Biochemist: The target is the RUN domain of human pleckstrin homology domain-containing family M member 2: RNHDKVLQRLCEHLDHALLYGLQDLSSGYWVLVVHFTRREAIKQIEVLQHVATNLGRSRAWLYLALNENSLESYLRLFQENLGLLHKYYVKNALVCSHDHLTLFLTLVSGLEFIRFELDLDAP

The starting binder is a nanobody, numbered sequentially along its chain: QWQLVESGGGLVQAGGSLRLSCTASGFTVSDNVMGWYRQTAGNEREWVAFILRDGDTGYADSVKGRFTISRDNAKNTVYLQMNSLKPEDTAVYYCAAHRYPDDSSRRPGNYWGQGTPVTVSS

The predicted pose of the binder on its target:
Amino acid sequence: RNHDKVLQRLCEHLDHALLYGLQDLSSGYWVLVVHFTRREAIKQIEVLQHVATNLGRSRAWLYLALNENSLESYLRLFQENLGLLHKYYVKNALVCSHDHLTLFLTLVSGLEFIRFELDLDAP
Amino acid sequence: QWQLVESGGGLVQAGGSLRLSCTASGFTVSDNVMGWYRQTAGNEREWVAFILRDGDTGYADSVKGRFTISRDNAKNTVYLQMNSLKPEDTAVYYCAAHRYPDDSSRRPGNYWGQGTPVTVSS
């Protein structure tokens, strides 16, 4: 139970880091990550019964990436595709800052030993 | 197996033009984010342009207005039309395709072609 509360706070921190600097906060980062996400995962998130907004789909995507231990891989794709990130983020966004994205990637790489079992369809 | 083959590089005078081609096999270019990158000796690879699954495009500031990315879905090929070339554009140009995390890929990241060298002389 103490582990669940710590993991929940970690997930909130990761979500806020990804949200920081979005040009349209109400859409979340879902509009970006669909470009990096396999079609089967997109379909899985789009049919969730209790997730009705793109902001909610952003969080569902984050939970899926954590459950699959793939968040580090996505962040490395972000580093290689900063031009695409600038379509959705302001230039000083956390994920668009070379130094902050590198630190974020370092933090996330340390999560490989944590097993996440997050419910994607929980609002 | 995914393969990317670049062509069209060469030597050109400043102010000239080249068109680079990147033909894919093993996957469909319109199902993937495709891009062009370039690299000079001793430096990190630099993003140049992308084209999204829906056809939307973007460019690095250093090439806006001079370079155009496009694709021909019937030929499964992505192009980079490079106009008004400058000596600073001299590099090896790489075509890239996004490889999706947590599918059949063991190492997500861009899948890269072999590169095609471009030299722009003054």

Where does it sit?

Structural biologist: On a mostly helical surface, around target residues Val34 to Arg39 and Ser73 to Lys87, using all three CDR loops and some framework. These structures and outcomes are model predictions, so experiments might show otherwise.

Biochemist: Is the first trial, Y100P/D102G in CDR3, likely to harm binding?

Structural biologist: No, it is predicted to help, and becomes the working design. Pro100 keeps the tyrosine's contacts with target Thr37 and Arg38 but loses Phe36, while Gly102 removes an acid that only grazes the target. Neither edit can be credited alone.

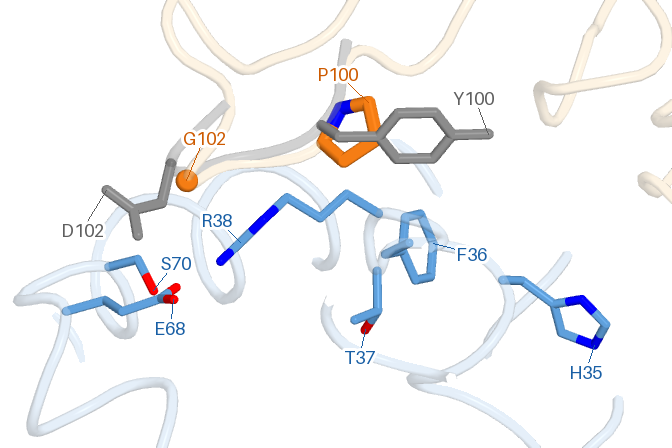
Y100P/D102G near target Phe36, Thr37 and Arg38, with old side chains gray, new ones orange and target residues blue. The close-ups each come from a single predicted structure, whose polar contacts are dashed; the text counts only contacts that most of the models share.

Biochemist: I only have budget for improvements. Does R53Y in CDR2 qualify?

Structural biologist: It doesn't; predicted binding is flat, so Arg53 stays. Arginine hydrogen-bonds to the target backbone at Val34 and Thr37. Tyrosine keeps the latter bond and rests against target Ile42, but binder Asp56 loses its salt bridge to target Lys87, perhaps offsetting the added packing.

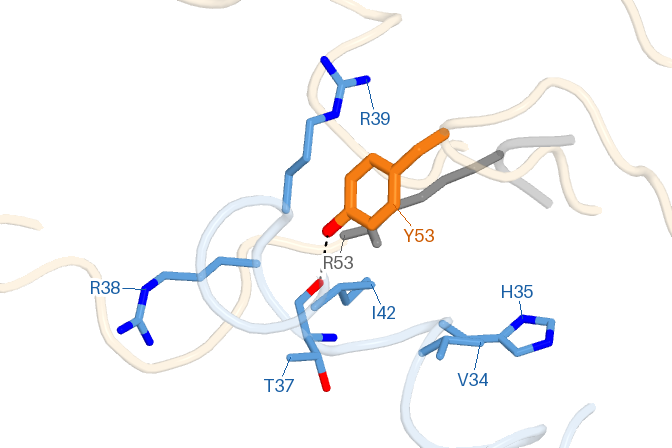
R53Y beside target Val34, Thr37 and Ile42.

Biochemist: Is P108L in CDR3 deleterious?

Structural biologist: Yes, it is predicted to be. Both side chains lie against target Ser73, so the cost may come from losing proline's restraint on the loop.

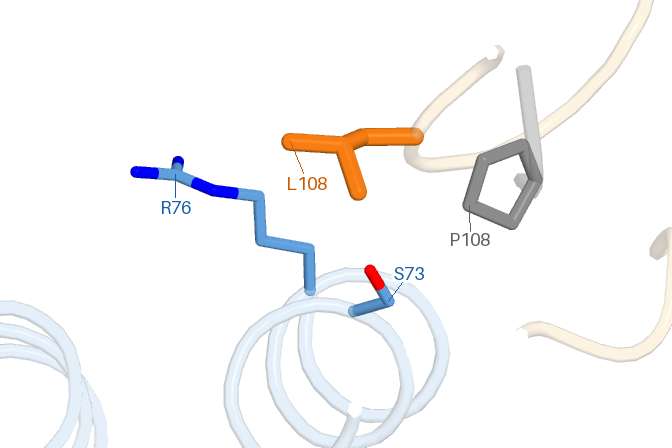
P108L with target Ser73 and Arg76.

Biochemist: Quick check on R99I in CDR3: gain, loss, or wash?

Structural biologist: A predicted wash, so Arg99 stays. Either residue only brushes target Leu77, apparently giving a hydrophobic side chain little to work with.

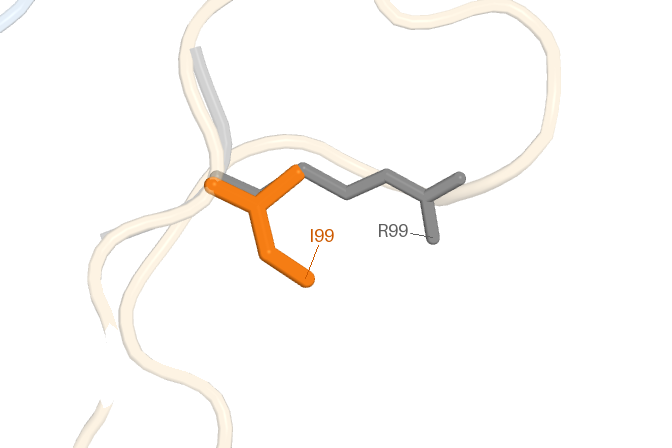
R99I, with no target residue close enough to draw.

Biochemist: Is binding better after P108R, or not?

Structural biologist: It's worse in the model. Arginine leaves target Ser73 for a salt bridge with Glu72, but also meets the target's positive Arg76. Since leucine loses too, the missing proline is a plausible common cause.

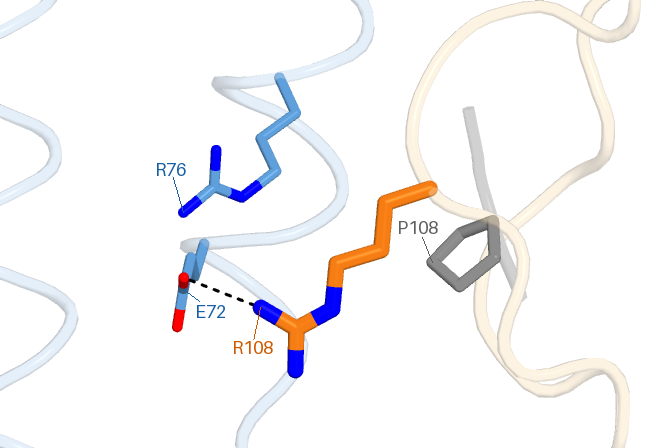
P108R near target Glu72 and Arg76, with the old binder laid onto the new pose.

Biochemist: Is F50L in CDR2 likely to be harmful?

Structural biologist: Yes, harm is predicted. Phenylalanine covers target Gly83 and Leu84, whereas leucine reaches only Leu84. A flat ring probably suits the surface that glycine leaves exposed on a helix.

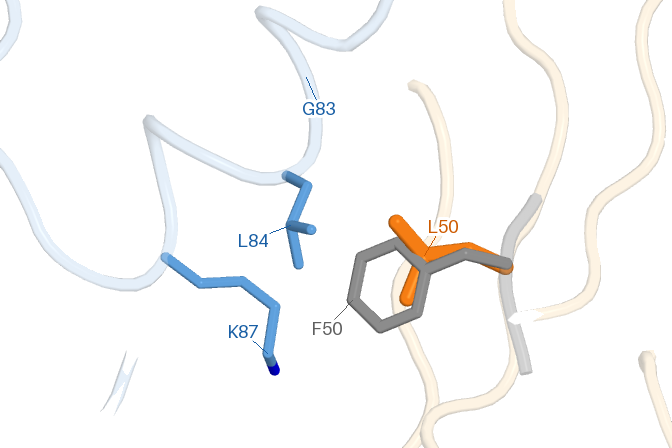
F50L against target Gly83, Leu84 and Lys87.

Biochemist: Does the reversal P100Y earn a place in my budget?

Structural biologist: No, computed binding is flat, and Pro100 stays. Tyrosine regains target Phe36 alongside Thr37 and Arg38 without clear benefit, suggesting proline alone doesn't explain the first trial's gain.

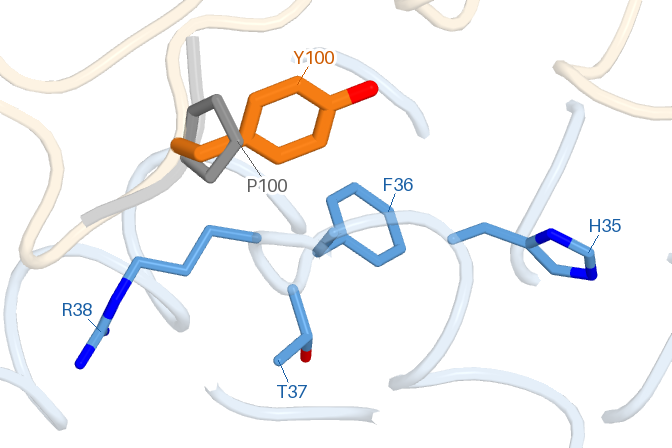
P100Y beside target Phe36, Thr37 and Arg38.

Biochemist: Is D103E in CDR3 deleterious?

Structural biologist: No, it has a slight predicted advantage and joins the working design. The longer acid, like the shorter, only skims target Arg38, so the contacts don't explain it.

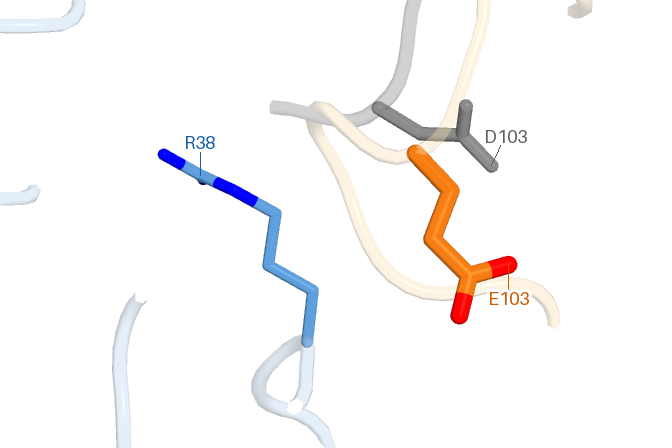
D103E near target Arg38.

Biochemist: P101M in CDR3: gain, loss, or wash?

Structural biologist: A large predicted loss. Proline nestles against target Ser73 and Tyr74; methionine lies against Arg38 and Ser70 instead. Binder Pro100 also loses target Phe36 and Thr37, both of which it touches in the working design. The compact ring at 101 seems to seat this stretch of loop.

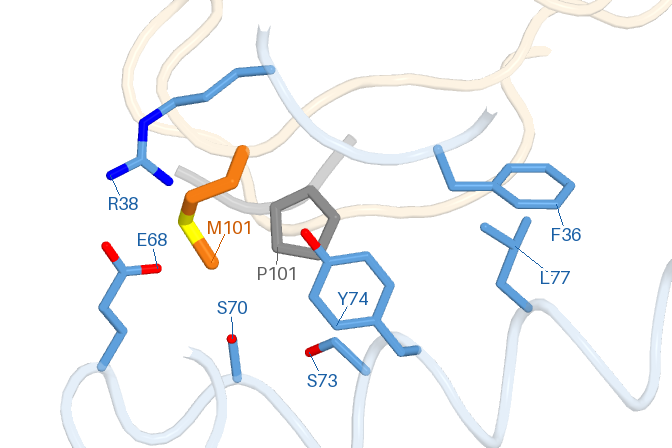
P101M among target Arg38, Ser70, Ser73 and Tyr74.

Biochemist: Is binding better after P100Y/G102D?

Structural biologist: Not better; the prediction is about unchanged, so Pro100 and Gly102 stay. Tyrosine meets the same residues as proline, and aspartate leans on target Arg38. This undoes the first trial at no clear cost, so that gain may depend on context, now that the binder has Glu103.

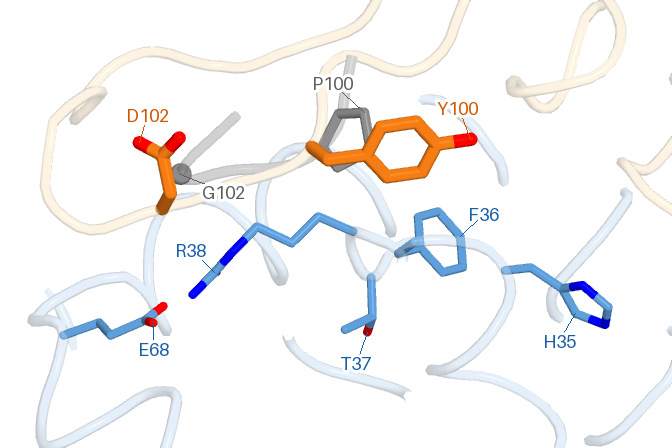
P100Y/G102D with target Phe36, Thr37 and Arg38.

Biochemist: Is E103Y/N110E in CDR3 likely to hurt?

Structural biologist: Yes, it is expected to. Tyr103 remains at the fringe of the interface, while Glu110 replaces a neutral amide with a negative charge against target Glu80. Repulsion is plausible, though the paired edits leave the blame uncertain.

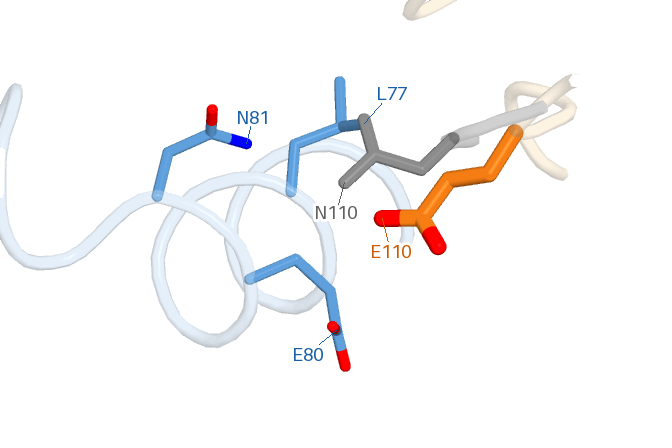
N110E beside target Leu77, Glu80 and Asn81.

Biochemist: Does P100T qualify for my budget?

Structural biologist: It doesn't; predicted binding falls sharply. Threonine still touches target Phe36, Thr37 and Arg38, so those contacts don't explain it. Proline and tyrosine both serve here, and perhaps their rings fit better than a small, branched, polar side chain.

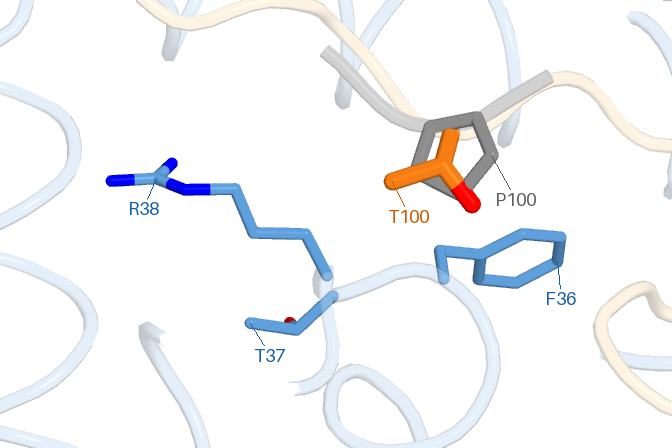
P100T against target Phe36, Thr37 and Arg38.

Biochemist: Is H98T in CDR3 deleterious?

Structural biologist: No, it brings a large predicted advantage and enters the working design. Histidine touches target Phe36 and hydrogen-bonds to Asn81. Threonine gives up that bond and sits against target Phe36 and Leu77, while the backbone of binder Asn110 gains a hydrogen bond to target Glu80. The smaller residue may let CDR3 settle onto this hydrophobic patch.

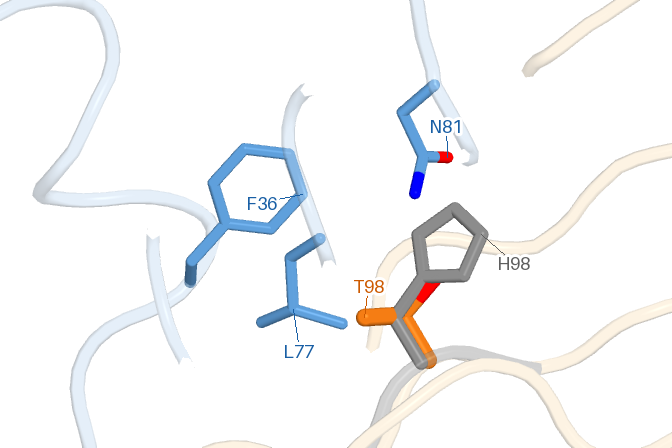
H98T with target Phe36, Leu77 and Asn81.

Biochemist: Quick check on N32Y in CDR1: gain, loss, or wash?

Structural biologist: A slight computed gain, and it is carried forward. Neither residue has a lasting contact with the target, so any effect is presumably indirect.

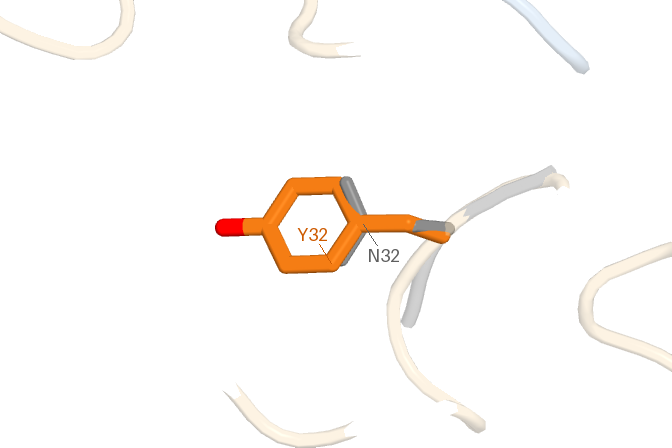
N32Y, with no target residue near enough to show.

Biochemist: Is binding better after L52Q in CDR2?

Structural biologist: Not better; it is about the same in the model, so Leu52 stays. Leucine lies against target His35 and Leu84, whereas glutamine hydrogen-bonds to target His35 and Tyr88. The polar bonds may just repay the lost hydrophobic contact.

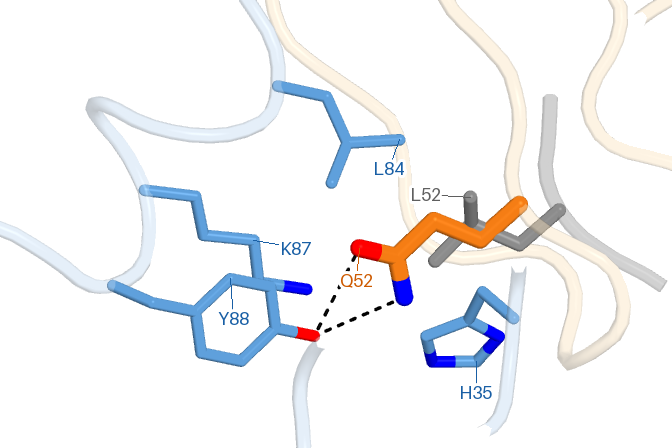
L52Q among target His35, Leu84 and Tyr88.

Biochemist: Is N110Y likely to be harmful?

Structural biologist: Yes, that is the prediction. Asparagine hydrogen-bonds with target Glu80 and Asn81. Tyrosine touches both but makes none of those bonds, which probably accounts for the loss.

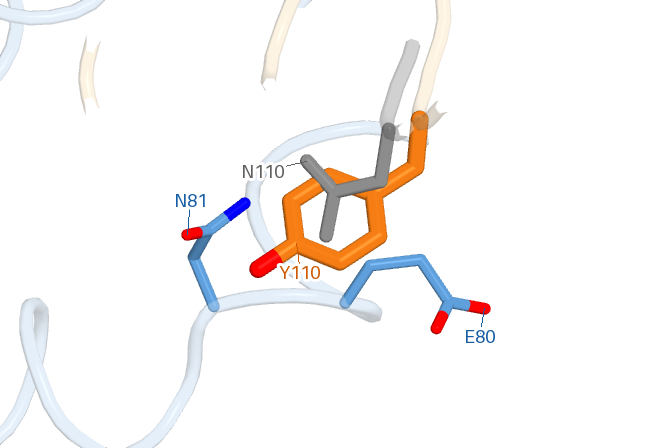
N110Y beside target Glu80 and Asn81.

Biochemist: Does going back with T98H merit my budget?

Structural biologist: No, modelled binding goes down. Histidine recovers its bond to target Asn81 but gives up threonine's packing against Phe36 and Leu77, supporting the idea that fit matters more here than that bond.

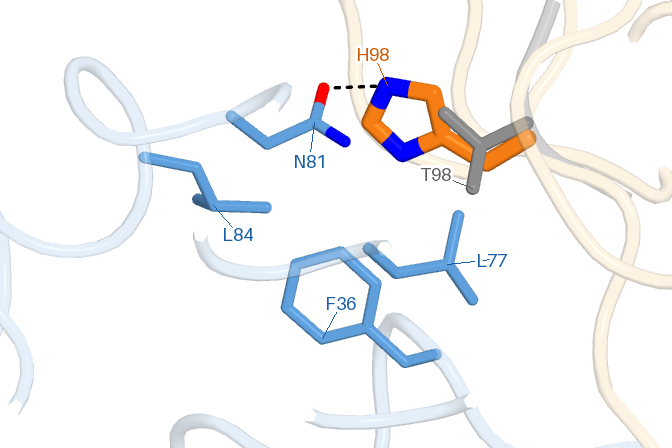
T98H near target Phe36, Leu77 and Asn81.

Biochemist: Is G102S/S104D in CDR3 deleterious?

Structural biologist: Yes, deleterious in the model. Ser102 meets target Arg38 more fully than glycine, and binder position 104 makes no steady contact either way. Binder Asn110 loses packing and a hydrogen bond with target Glu80, hinting at a loop shift that can't be assigned to either edit.

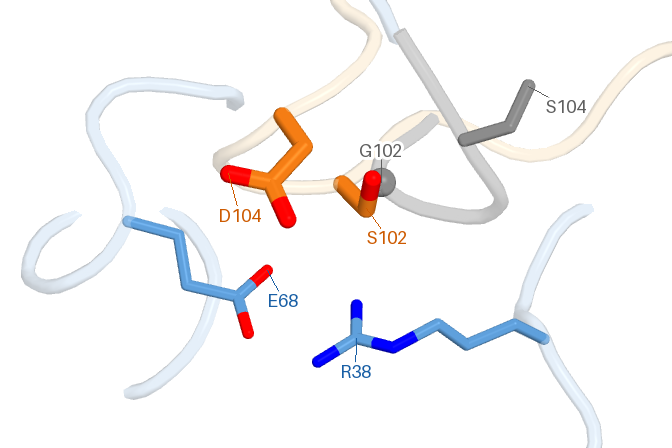
G102S/S104D with target Arg38 and Glu68.

Biochemist: Which design comes out best overall?

Structural biologist: The one carrying N32Y/H98T/Y100P/D102G/D103E, which is predicted to bind far better than the start, with a confidently modelled interface. Its sequence is: QWQLVESGGGLVQAGGSLRLSCTASGFTVSDYVMGWYRQTAGNEREWVAFILRDGDTGYADSVKGRFTISRDNAKNTVYLQMNSLKPEDTAVYYCAATRPPGESSRRPGNYWGQGTPVTVSS

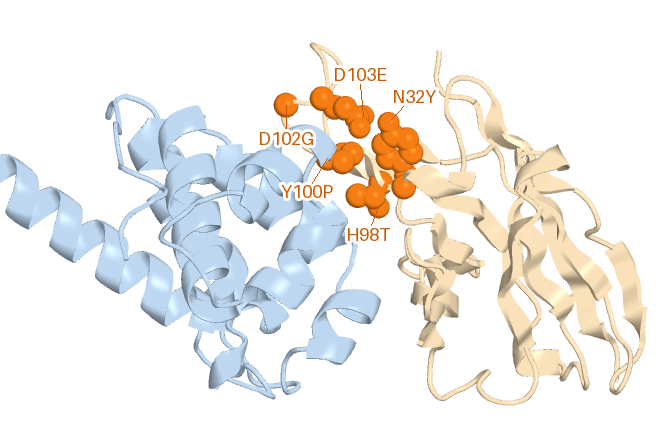
The final complex, with the target pale blue, the binder pale orange and side chains that differ from the start as orange spheres.

Biochemist: So what does this target want from a binder?

Structural biologist: The predictions favor compact side chains at the heart of CDR3: Thr98 against target Phe36 and Leu77, and Pro101 against target Ser73, Tyr74 and Leu77. They also favor proline or tyrosine at binder position 100, proline at 108, and the neutral amide of Asn110 for hydrogen bonding to target Glu80 and Asn81.

In CDR2 they favor aromatic Phe50 over target Gly83 and Leu84, while binder positions 52 and 53 each tolerate the alternative tried. Binder Asp31 and Asp56 form salt bridges with target Arg39 and Lys87, though no trial edits them.

The predictions argue against replacing binder Pro101 or Pro108 with longer side chains, and against leucine at 50, histidine at 98, threonine at 100, and tyrosine or possibly an acid at 110. An added hydrogen bond or salt bridge doesn't appear to make up for a poorer fit.